Researcher: The surface this nanobody covers on chicken RecQ-mediated genome instability protein 2 spans strands, loops and a helical stretch.

The target is: MAGEAASPPLKVLAAQLRAAGRGAGGTWRLSRTETGRAPLCLRAVWMQGTVLQVERGGGGSARLRDGSGHFTVLGVEDVPRGRPCLSAGKYVMVMGMVRACSPEPVLRAIKMTDLSENPVHEEMWGLEVEELHRVIP

The starting nanobody is: QVQLQESGGGLVQPGGSLRLSCAASGFTLSDYDMSWVRQAPGEGREWVSYIDREDGSAYYADSVKGRFTIARDNVKNTLYLLMDSLKSDDTAVYYCARRPAYSPYVSGRDRGKVWGQGTQVTVSS

Backbone model:
Amino acid sequence: MAGEAASPPLKVLAAQLRAAGRGAGGTWRLSRTETGRAPLCLRAVWMQGTVLQVERGGGGSARLRDGSGHFTVLGVEDVPRGRPCLSAGKYVMVMGMVRACSPEPVLRAIKMTDLSENPVHEEMWGLEVEELHRVIP
Amino acid sequence: QVQLQESGGGLVQPGGSLRLSCAASGFTLSDYDMSWVRQAPGEGREWVSYIDREDGSAYYADSVKGRFTIARDNVKNTLYLLMDSLKSDDTAVYYCARRPAYSPYVSGRDRGKVWGQGTQVTVSS
Repeated sequence: MAGEAASPPLKVLAAQLRAAGRGAGGTWRLSRTETGRAPLCLRAVWMQGTVLQVERGGGGSARLRDGSGHFTVLGVEDVPRGRPCLSAGKYVMVMGMVRACSPEPVLRAIKMTDLSENPVHEEMWGLEVEELHRVIP
Repeated sequence: QVQLQESGGGLVQPGGSLRLSCAASGFTLSDYDMSWVRQAPGEGREWVSYIDREDGSAYYADSVKGRFTIARDNVKNTLYLLMDSLKSDDTAVYYCARRPAYSPYVSGRDRGKVWGQGTQVTVSS
């Protein structure tokens, strides 16, 4: 049998990552025991948030905030369309690999998109995350 | 009802100061991140400042950093924007905004973003 196939990136909130536990093999997992469902594996994730602080150089980093908490994104200058997202006040979407979950989540960016032009994205994000988590078996 | 009511705007000279207030009703202000946003005539809305509900950390747009201070008074349930060294470019309608909140502990609470009606700030010589 081939090894475990990579899961699609999960939509998550910062508070969910911050609460993640360590699973076997050093992976992070999001528990769903209250609904009797298997935990979700947190490797690649989609997140959205407002850029609050930026640090240029060294691949660039930004501290972001969604409606649930803060998270940090590393390597922003190394991905397509990352440099325009390094500005305080921008609302952005990030796909990244989870590097740490507590005390504050840290992602390594793979993909970034500036969503600032349409305020509907921020308004809908919590609902999008909730909907995804509800439909995953 | 959830409401935000801004006040404290007015006409000032360049270099002057103002304090804007945003009275919150229908919710506890310290349960949410809050922000100030402004809209100049003919322009889109511009993010100005942000205050974190957990630790009170404040963040500012580059255009106002060092001149504006966001603060909150949890007893009065009121958010403030202290504006110093005002410039003509600061002329705008200023809105306070309650940011969306998503928490495993905020079940059944209103999660939505809420805006005030705005208060006009005019900086004119």

Modeller: Every structure and binding change here is computed, not measured. Numbering runs sequentially along each chain, without an antibody scheme.

Researcher: In the first round, does the Y59T, P104L variant bind less or more avidly than the start?

Modeller: About equally, by prediction. In CDR2, Y59 lies against the target's L52 and Q53 and hydrogen-bonds to its R63; threonine meets target A88 instead. In CDR3, P104 grazes target A15, whereas leucine rests on its Q16 and A19. Gains may offset losses. The start remains the working design.

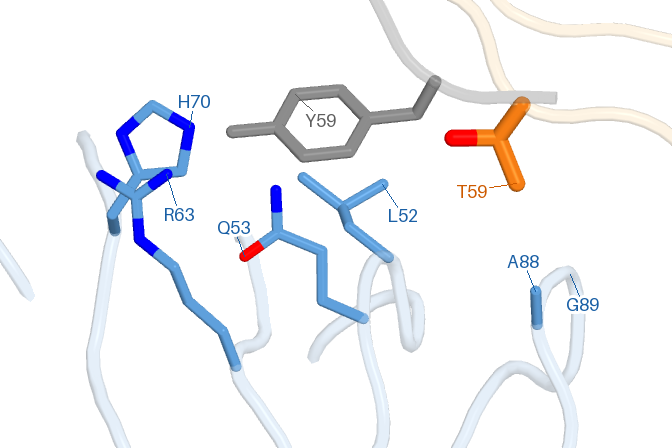
Y59T near target L52, Q53, R63 and A88, with the old side chain gray, the new orange and target residues blue. These views use one predicted model apiece and draw its polar contacts as dashes; the text counts only contacts that most of the models share.

Researcher: Would I regret ordering D52Q with R53W?

Modeller: No, predicted binding improves, and both are kept. At CDR2 position 52, glutamine trades aspartate's salt bridge with target R65 for packing, retaining the hydrogen bond to target H70. Tryptophan removes a positive charge near R65 but hardly reaches it. This round cannot apportion the credit.

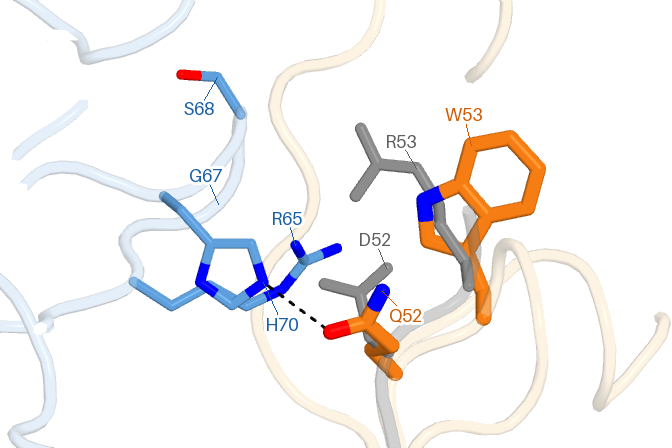
D52Q and R53W near target R65 and H70.

Researcher: Will Q52D with S103G let the binder engage more strongly?

Modeller: No, far less strongly in the model, so neither stays. Q52 contacts target R65 and H70, and S103 in CDR3 skims target G67. The variant cannot be placed reliably, leaving no new contacts to explain the drop.

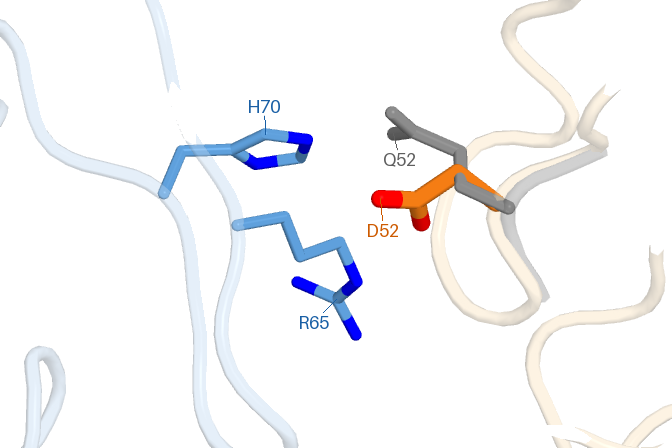
Q52D near target R65 and H70.

Researcher: Does W53Y with R99I do anything to binding?

Modeller: Yes, it weakens predicted binding, and both are dropped. Either aromatic at 53 makes only glancing contact. In CDR3, R99 hydrogen-bonds to target T50 and forms a salt bridge with the helical E122; isoleucine can do neither. That is the likelier cause, though binder Y102 also loses its backbone bond to target G67.

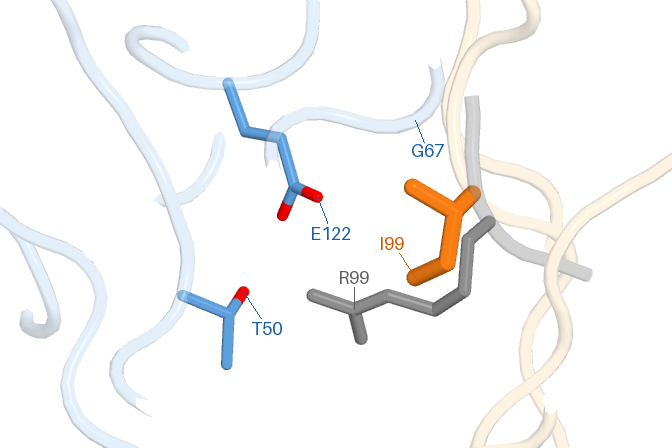
R99I near target T50, G67 and E122.

Researcher: Does W53R bind less or more avidly than the working design?

Modeller: More avidly, the model predicts, and it stays. Tryptophan only brushes target R65, while arginine hydrogen-bonds to the target's G67 backbone, perhaps outweighing the nearby like charge. The working design now differs from the start only by D52Q, which isolates that substitution as helpful.

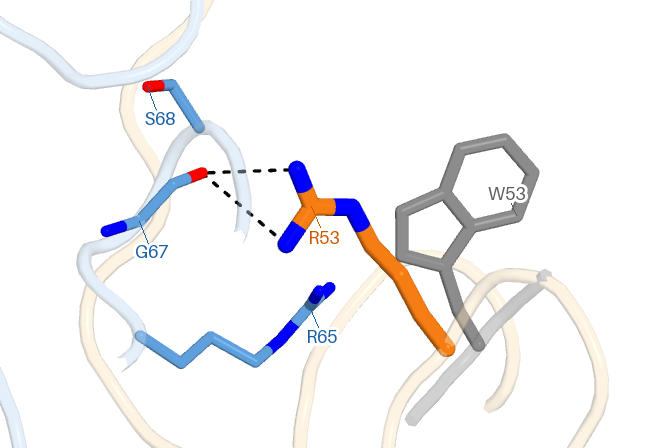
W53R near target R65, G67 and S68.

Researcher: Is Q52I with S103N something I'd regret ordering?

Modeller: No, computed binding improves, and both carry forward. Isoleucine gives up glutamine's hydrogen bond to target H70 and nestles against both R65 and H70, while binder Y59 regains its bond to target R63. Position 103 has no lasting contact either way, so nonpolar packing at 52 is a plausible but unproven cause.

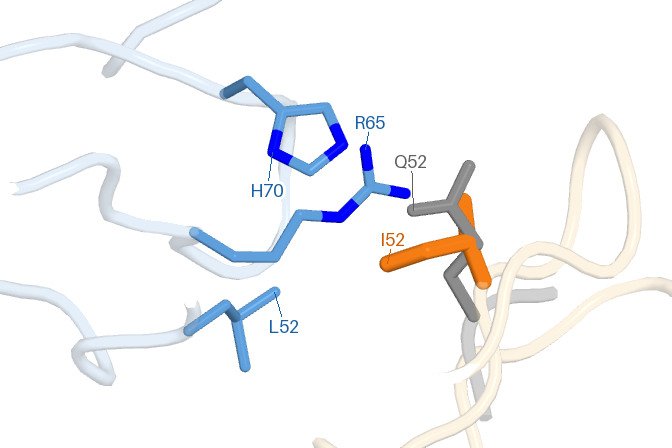
Q52I near target L52, R65 and H70.

Researcher: Will Y59R with Y102E make it engage more strongly?

Modeller: No, far less strongly by prediction, and both are discarded. Y59 covers the target's strand residues L52 and Q53; Y102 lies against its L13, G67 and G126. No trustworthy arrangement emerges for the variant. Replacing two packed rings with charges may be too costly.

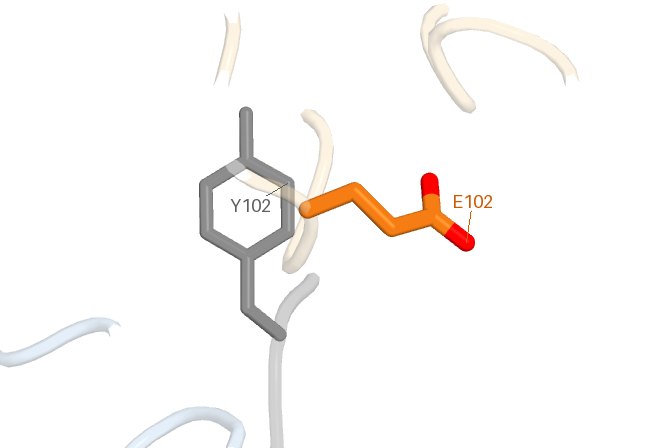
Y102E, with the old binder laid onto the new pose.

Researcher: Does R53Q do anything at all?

Modeller: Not really, it is predicted to be neutral, so R53 stays. Glutamine removes the like charge beside target R65 but scarcely contacts it. Elsewhere, binder D110 meets target L127, while binder R111 loses its salt bridge to target E130.

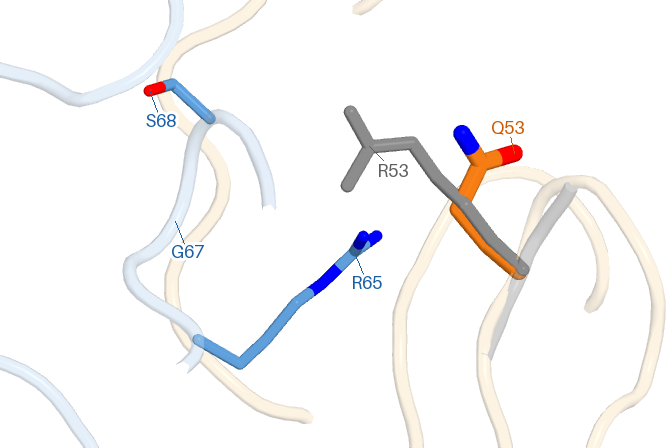
R53Q near target R65, G67 and S68.

Researcher: Is the E54Q, Y59G variant a less or more avid binder?

Modeller: Far less avid, as modelled, and it is set aside. Glutamine removes the CDR2 charge that pairs with target R65, and glycine removes the ring covering target L52 and Q53. Either loss could matter, and the variant's placement is too uncertain to show new contacts.

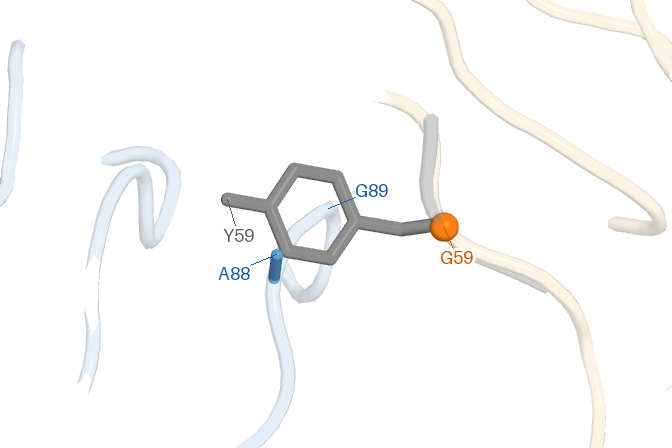
Y59G near target A88 and G89, with the old binder laid onto the new pose.

Researcher: Would I regret ordering I52D with K113I?

Modeller: Probably; predicted binding worsens, so neither is kept. Aspartate adds a salt bridge to target R65 and a hydrogen bond to H70. In CDR3, I113 contacts target E123 but forfeits lysine's salt bridge with E122. Binder R99 also loses target T50, and binder R111 loses target E130. The blame cannot be divided here.

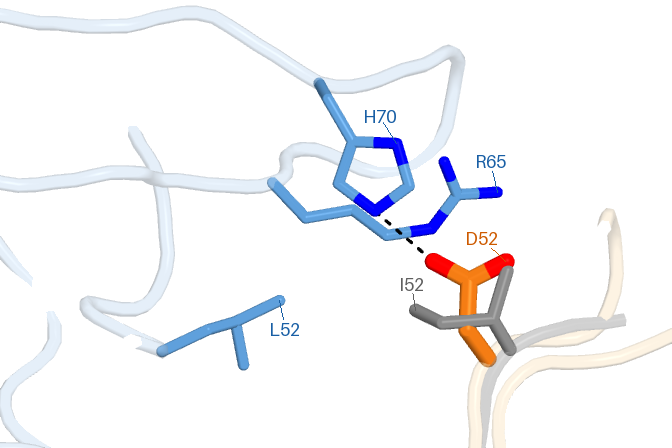
I52D near target L52, R65 and H70.

Researcher: Will I52D alone let it engage more strongly?

Modeller: No, far less strongly in the prediction, so I52 stays. Aspartate again bonds to target R65 and H70, but packing on H70 disappears, as do the salt bridges from binder E54 and R111. With binder D33 and E54 already pairing with R65, another acid may merely compete. The previous round's milder drop suggests K113I is not its main cause.

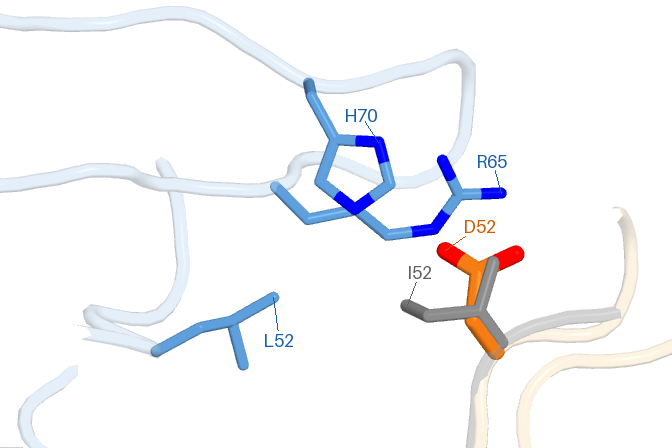
I52D beside target L52, R65 and H70.

Researcher: Does Y50Q with Y102S do anything to binding?

Modeller: Yes, it slightly strengthens predicted binding, and both join the working design. In CDR2, Y50 rests on target T50, L52 and R65, which glutamine only grazes. Serine keeps Y102's packing and backbone hydrogen bond with target G67 but loses its contacts with L13, E122 and G126. These losses do not explain the gain.

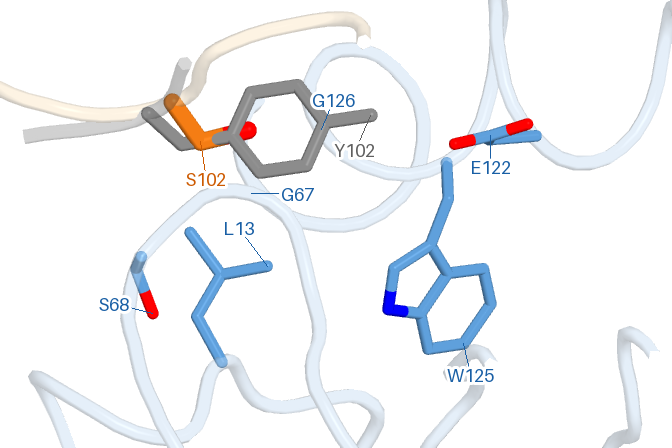
Y102S near target L13, G67, E122 and G126.

Researcher: With A101G and S102G, does it bind less or more avidly?

Modeller: About equally, by computation, so the working design stands. CDR3 position 101 skims target G67 either way. G102 loses serine's backbone bond and close fit there, suggesting that neither is essential.

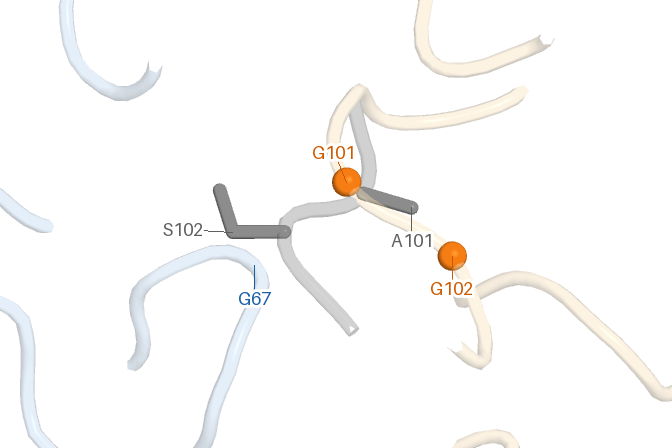
S102G and A101G near target G67, with the old binder laid onto the new pose.

Researcher: Is P100H with A101L an order I'd regret?

Modeller: Not really; expected binding is about unchanged, and neither is adopted. Histidine loosens proline's contact with target E122, and leucine, like alanine, only brushes target G67. New contacts from binder W47 to target L52 and binder S102 to target S68 may compensate.

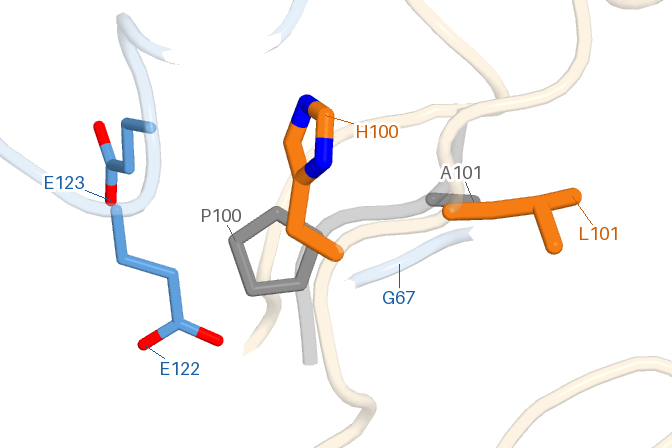
P100H and A101L near target G67, E122 and E123.

Researcher: Which design comes out best overall?

Modeller: The one carrying Y50Q, D52I, Y102S and S103N, with a confidently modelled interface and far better predicted binding than the start: QVQLQESGGGLVQPGGSLRLSCAASGFTLSDYDMSWVRQAPGEGREWVSQIIREDGSAYYADSVKGRFTIARDNVKNTLYLLMDSLKSDDTAVYYCARRPASNPYVSGRDRGKVWGQGTQVTVSS

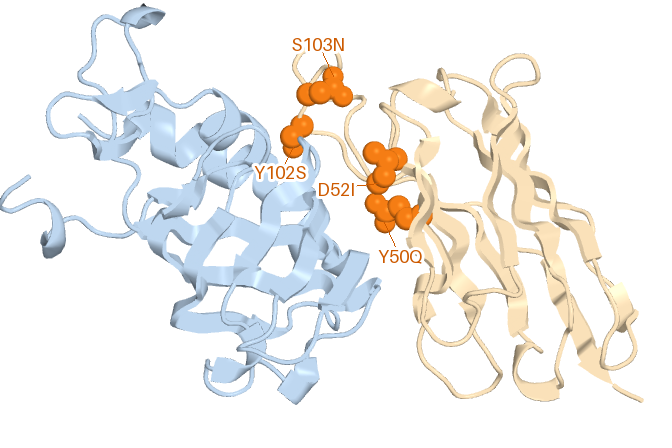
The final complex, with the target pale blue, the binder pale orange and side chains that differ from the start as orange spheres.

Researcher: What does this target want from a binder?

Modeller: The predictions favor an uncharged residue at binder position 52, isoleucine in the best design, against target R65 and H70. Binder D33 and E54 supply R65's acidic partners, and arginine suits position 53 better than tryptophan. Basic R99, K113 and R111 face the target's helical E122 and E130, while framework W47 covers its A88 and G89, though none of these four is varied alone.

Tyrosine at 59 fits the target's strands, although threonine is tolerated alongside P104L. Positions 100 to 102 accept several side chains, including small ones at 101 and 102. The predictions argue against aspartate at 52 and, from paired substitutions only, against isoleucine at 99, new charges at 59 and 102, or losing E54 and Y59 together.